The target was a bacterial HEAT repeat domain-containing protein, and the starting design was a 116-residue nanobody. All structures and binding outcomes described here came from computational prediction, not from experiment.

Target sequence: MGPFRETWTKAEVEAVIARGDPAELLYVPLVVSLDPPGRVWAEQICLRLAGHPSPDVRGNALLGLGHLARIFRSLHRRRVQPAIEAGLQDRDPGVRGHASSAAEDVAWYLGWVLAGREHTRGRPVCPR

Starting nanobody: EVQLQASGGGLVQAGGSLRLSCAASRSISSFFLMGWYRQAPGKQRELVASIFDNGIKIYPDSVKGRFAISRDNAENTVYLQMNSLKPEDTAVYYCNTIDYRYRDFWGQGTQVTVSS

Folding the sequences together gives this model.
């Protein structure tokens, strides 16, 4: 249950982050990455949340980075790659799953080679 | 594994309406996120509408106010109501879902053609 019903603003996102409630925060990375206003801002939001104590929040942040790879075909590698690689080694299996999805996206769309995962040979039936 | 069946596409005059349906092979109440995307020839696939498990909806500006996503757990179906259609809405429309195990599932596309 969050403030993002049918529209959202950057100011609203910052207010949700400032309140710090994980029950609201888990939606932020996907809200900003599904219809991003721009790569740099959305990437920074996801990176800010990628280390969050809640596995739902940090896992969704990693999944969001994968969405941005598909949409923009470019990400800030020096910051994004370590975040995804840490997620691949995360203690939480849900976070590892989200990190694996993001790793597949950056490998497929950006050509990155990441530590801690096997190169996938498969692609989805539909484009990602 | 989840199978998604998209339907409801067709030919419609500008200003008209269509309702797309996406029926899932298992309960949609178990999905974190469901959505509709479209792709015109030679264009990149783009988001049209998404709906989260808690009712949050996302629309890009190009469709906001004209398109509405909804879900019906009893019918196990997600809908896209498309109103005030324009020729630039012509595309193949795909539905997808993300389950809590973080896998994307995509349906076959349904063609929407809007004539002037």
């Amino acid at each position: 249950m969050g403030p993002f019903r049918e529209t959202w603003t950057k100011a609203e996102v910052e207010a949700v982050i400032a309140r710090g409630d994980p029950a609201e925060l888990l939606y932020v990375p996907l809200v900003v990455s599904l219809d991003p206003p721009g790569r740099v801002w959305a990437e920074q939001i996801c990176l800010r949340l990628a280390g969050h104590p809640s596995p739902d929040v940090r896992g969704n942040a990693l999944l969001g980075l994968g969405h941005l790879a598909r949409i923009f075909r470019s990400l800030h590698r020096r910051r994004v790659q370590p975040a995804i690689e840490a997620g691949l080694q995360d203690r939480d299996p849900g976070v590892r799953g989200h990190a694996s999805s993001a790793a597949e996206d950056v490998a497929w769309y950006l050509g990155w080679v990441l530590a801690g995962r096997e190169h996938t040979r498969g692609r989805p039936v539909c484009p990602r | 594994e989840v199978q998604l069946q998209a339907s409801g596409g067709g030919l419609v005059q500008a200003g008209g309406s269509l309702r797309l349906s996406c029926a899932a092979s298992r309960s949609i109440s178990s999905f974190f996120l469901m959505g509709w995307y479209r792709q015109a020839p030679g264009k990149q696939r783009e988001l049209v509408a998404s709906i989260f498990d808690n009712g949050i909806k996302i629309y890009p500006d190009s469709v906001k106010g004209r398109f509405a996503i909804s879900r019906d757990n009893a019918e196990n179906t997600v809908y896209l109501q498309m109103n005030s259609l324009k020729p630039e809405d012509t595309a193949v429309y795909y539905c997808n879902t993300i389950d809590y195990r973080y896998r994307d599932f995509w349906g076959q596309g349904t063609q929407v053609t809007v004539s002037s």

Residues are numbered sequentially along each chain, not by an antibody scheme. In the starting model, binder Phe32 (CDR1) and Phe52 (CDR2) lay against a largely hydrophobic helical patch formed by target Leu26, Tyr27, Leu30, Val31 and Leu34. Binder Asp53 and Asn54 hydrogen-bonded to target Tyr27. CDR3 reached target Gly94, Gly97 and His98, while framework residues met target Arg70 and the C-terminal tail. Each mutant was compared with the reference, the best design up to that point.

## S50P in CDR2

Binder Ser50 only grazed target Leu34. S50P was predicted to lower affinity sharply, and the mutant could not be placed reliably on the target. Proline lacks a backbone amide hydrogen and may have distorted the strand leading to Phe52.

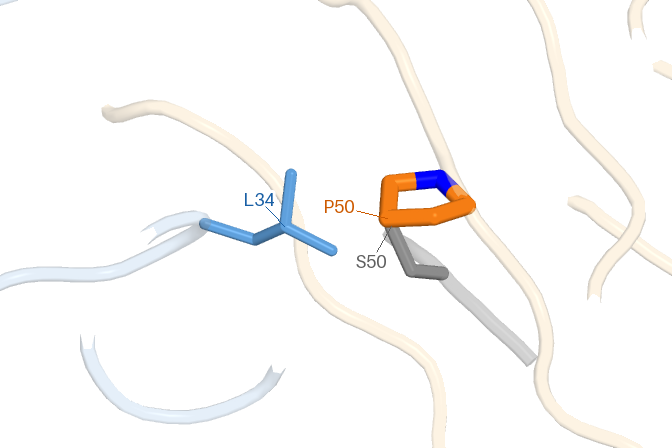
S50P near target Leu34, with the old side chain in gray, the new one in orange and target residues in blue. Each close-up shows one of several predicted models, with close polar atoms joined by dashes; the discussion ignores those that don't recur across predictions.

## F32S in CDR1

Binder Phe32 rested against target Leu26, Tyr27 and Leu30. With F32S in place, predicted binding was far weaker than for the reference. No dependable binding mode emerged, probably because a small polar side chain could not cover this hydrophobic patch.

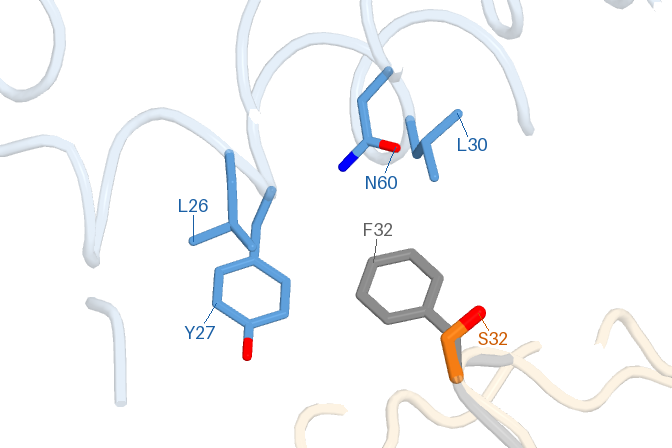
F32S laid onto the reference pose, with target Leu26, Tyr27, Leu30 and Asn60.

## N54L in CDR2

Binder Asn54 lay against target Tyr27 and hydrogen-bonded to it. For this binder, N54L greatly hindered modelled binding and left the docking uncertain. Leucine could not supply that hydrogen bond and may also have suited the CDR2 turn less well.

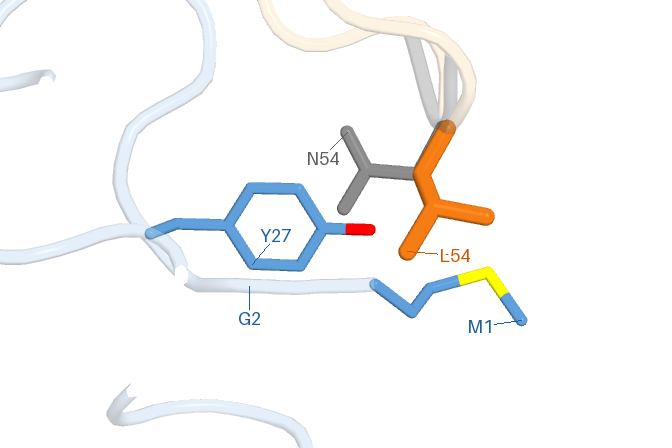
N54L laid onto the reference pose, with target Met1, Gly2 and Tyr27.

## Y59K in CDR2

Binder Tyr59 made marginal contact with target Asp35. The Y59K mutant was predicted to bind worse. Lysine only brushed target Glu6 and Asp35, forming no salt bridge. Elsewhere, binder Asn54 lost its hydrogen bond to target Tyr27, and binder Leu33 and Tyr102 lost packing on target Leu34 and Gly97, respectively. Nearby acidic residues were apparently not enough to reward a positive charge.

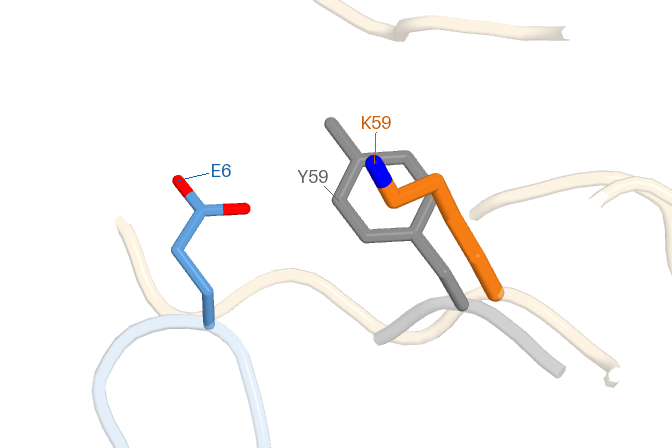
Y59K beside target Glu6.

## Y59M in CDR2

Binder Tyr59, at the fringe of target Asp35, was next replaced with methionine. Here Y59M raised predicted binding, and the mutant became the reference. Methionine itself scarcely touched Asp35, but neighboring binder Pro60 now packed against it, while binder Tyr102 lost contact with target Gly97. A flexible, uncharged side chain may have let this segment settle closer.

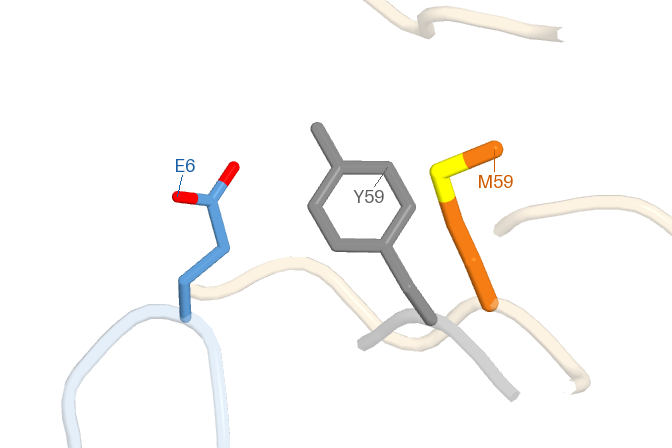
Y59M beside target Glu6.

## N54S in CDR2

In the new reference, binder Asn54 packed against target Tyr27 without the hydrogen bond. N54S lowered predicted affinity substantially. Serine still touched Tyr27, but binder Ile58 lost its contact with target Val31. Together with N54L, this suggested that asparagine's shape or backbone preferences helped position CDR2.

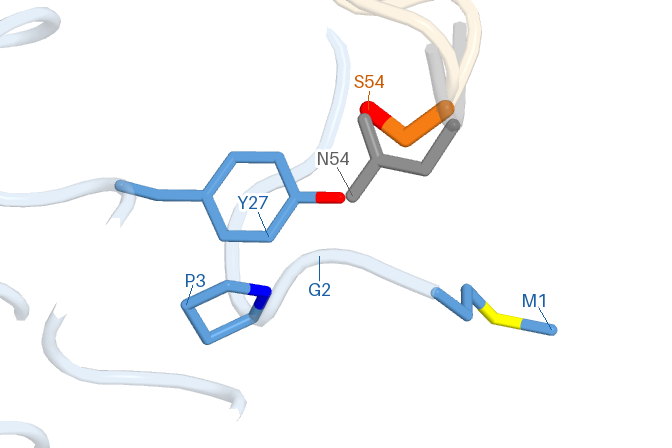
N54S with target Met1, Gly2, Pro3 and Tyr27.

## F32Y in CDR1

F32Y added a hydroxyl to the binder ring that covered target Leu26, Tyr27 and Leu30. With it in place, modelled binding was much weaker, and no credible pose was found. The site may have had no room for the hydroxyl, or no partner to offset its burial.

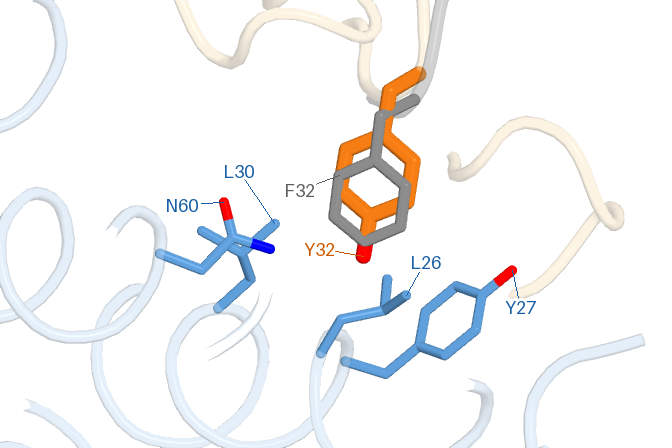
F32Y with target Leu26, Tyr27, Leu30 and Asn60.

## M59H in CDR2

Binder Met59 lay just within reach of target Asp35. M59H hindered predicted binding. Histidine kept the same faint contact, while distant binder Trp106 lost its packing on target Cys126. The local contacts did not explain the difference.

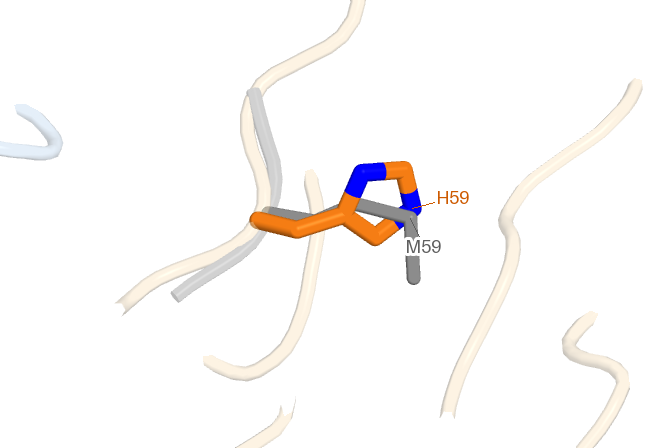
M59H, with no target residue close enough to be drawn.

## D53A in CDR2

Binder Asp53 both packed against and hydrogen-bonded to target Tyr27. The D53A mutant was expected to bind far worse, and its position on the target was unresolved. Removing the carboxylate eliminated an acceptor for the tyrosine hydroxyl, a likely anchor for CDR2.

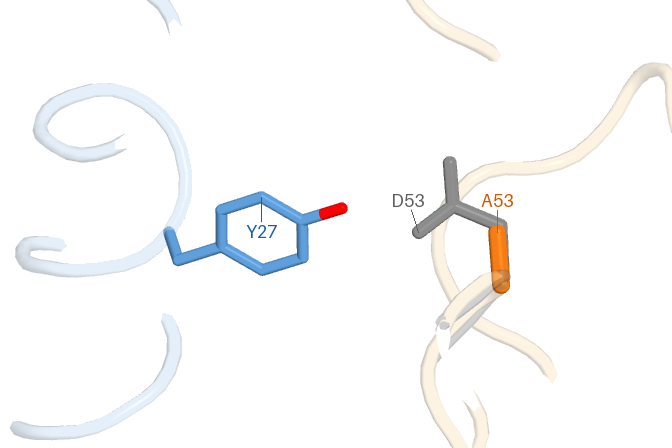
D53A laid onto the reference pose, with target Tyr27.

## Y102R in CDR3

Binder Tyr102 by now only skimmed target His98. Here Y102R raised computed binding and was carried forward alongside Y59M. The backbone of Arg102 hydrogen-bonded to His98, and binder Gln44 gained packing on target Arg73. The benefit seemed to come from loop placement rather than from any contact made by the new charge.

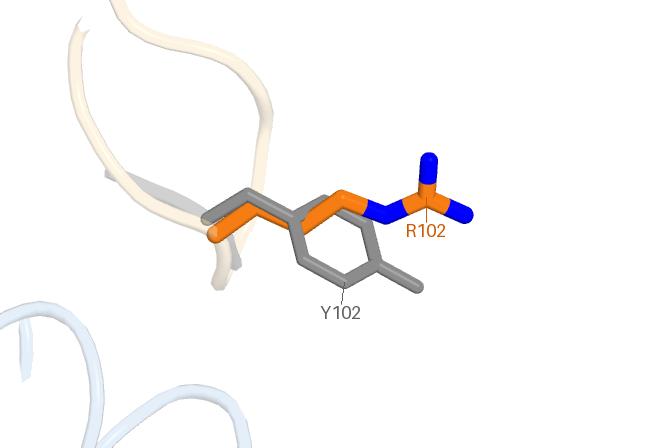
Y102R, with no target residue near enough to be shown.

## Y100K in CDR3

Binder Tyr100 leaned on target Leu26. Y100K raised predicted affinity and joined the reference. Lysine packed against target Asp56 and formed a salt bridge with it, the likely source of the gain. Binder Ile56 and Ile98 also picked up contacts with target Gly2 and Leu30, respectively. These changes apparently outweighed the loss of the Gln44 contact with target Arg73 and of a salt bridge between binder Arg101 and target Asp92.

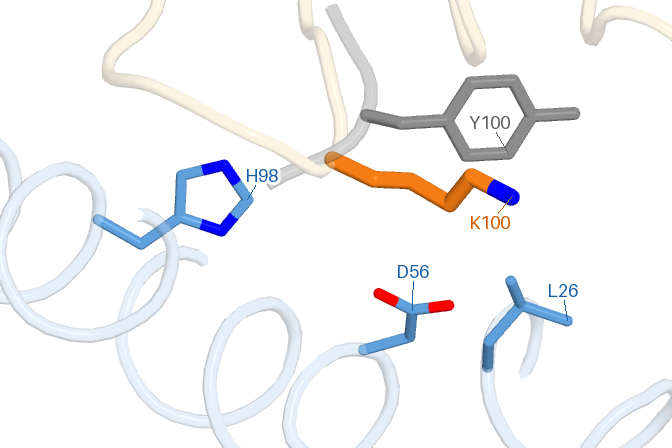
Y100K with target Leu26, Asp56 and His98.

## I56L in CDR2

Binder Ile56 sat against Gly2 and Phe4 in the target's N-terminal loop. With I56L in place, predicted binding was stronger, and the replacement was retained. Leucine packed against target Phe4 and Arg5, and binder Gln44 gained a hydrogen bond to target Arg73. Moving the branch point outward probably fitted this loop better while preserving hydrophobicity.

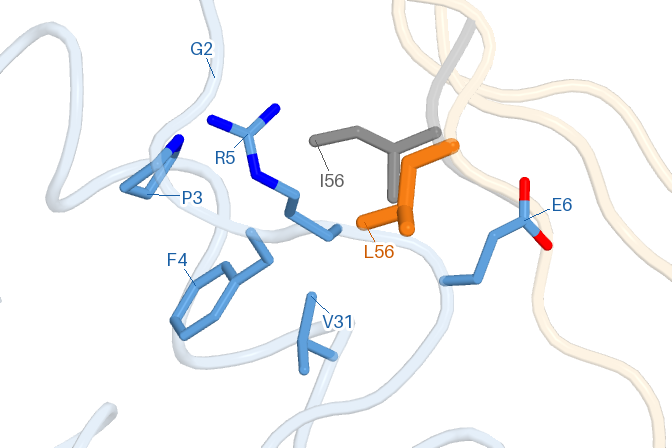
I56L with target Gly2, Pro3, Phe4, Arg5, Glu6 and Val31.

## F32W in CDR1

Binder Phe32 still covered target Leu26, Tyr27 and Leu30. For this binder, F32W hindered modelled binding. Tryptophan kept those contacts, reached target Asn60 and hydrogen-bonded to Tyr27. However, binder Phe52 lost packing on target Leu30, as did binder Arg103 on target Ser101. The larger ring may have displaced its neighbors, consistent with a site closely matched to phenylalanine.

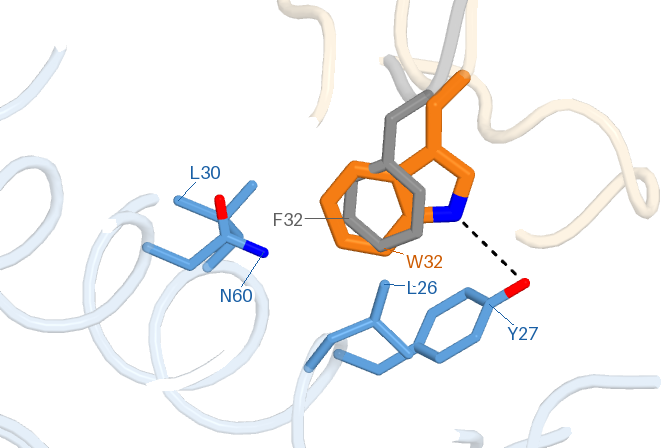
F32W with target Leu26, Tyr27, Leu30 and Asn60.

## D104S in CDR3

Binder Asp104 hydrogen-bonded to target Ser101. The D104S mutant was predicted to bind much worse. Serine made no persistent target contact. Binder Ile98 and Lys100 also lost packing on target Leu30 and Asp56, respectively, although binder Leu33 regained target Leu34. Aspartate had probably helped hold CDR3 in position.

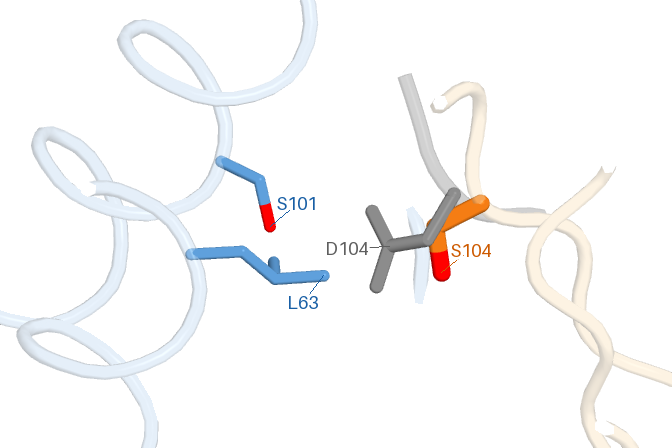
D104S with target Leu63 and Ser101.

## R102T in CDR3

Binder Arg102 hydrogen-bonded through its backbone to target His98. Here R102T kept predicted binding about steady, and the reference was unchanged. Threonine preserved that bond, supporting the inference that arginine's charge was dispensable. Binder Arg103 gained a hydrogen bond to target Ser101, while binder Gln44 lost its bond to target Arg73.

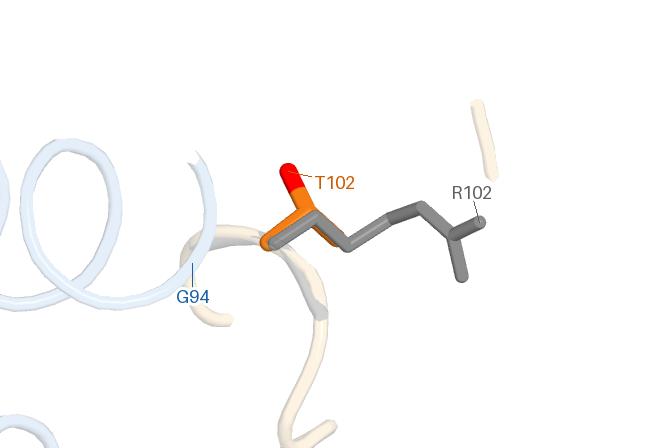
R102T beside target Gly94.

## The final design and the target's preferences

The best design, I56L/Y59M/Y100K/Y102R, had a confidently modelled interface and was predicted to bind far better than the starting nanobody.

Final sequence: EVQLQASGGGLVQAGGSLRLSCAASRSISSFFLMGWYRQAPGKQRELVASIFDNGLKIMPDSVKGRFAISRDNAENTVYLQMNSLKPEDTAVYYCNTIDKRRRDFWGQGTQVTVSS

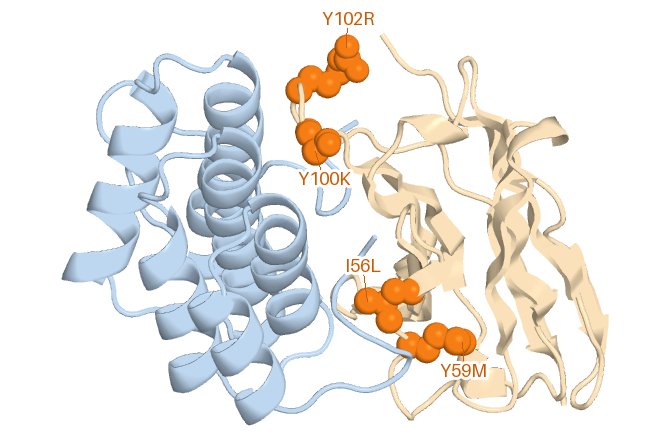
The final complex, with the target in pale blue, the binder in pale orange and the side chains that differ from the start as orange spheres.

The predictions favored a binder that covered the target's Leu26, Tyr27, Leu30 and Val31 patch with Phe32 and Phe52, and engaged target Tyr27 through Asp53 and Asn54. In CDR3, they favored Lys100 opposite target Asp56 and Asp104 opposite target Ser101. Position 102 accepted arginine or threonine, each with a backbone bond to target His98. Binder Arg103 formed a salt bridge with target Glu104, although neither it nor Phe52 was tested by replacement. At the periphery, leucine was preferred at binder position 56, against target Phe4 and Arg5, and methionine at 59.

The predictions argued against proline at binder position 50, smaller, larger or hydroxylated replacements for Phe32, leucine or serine at 54, lysine or histidine at 59, and removal of the carboxylate at 53 or 104.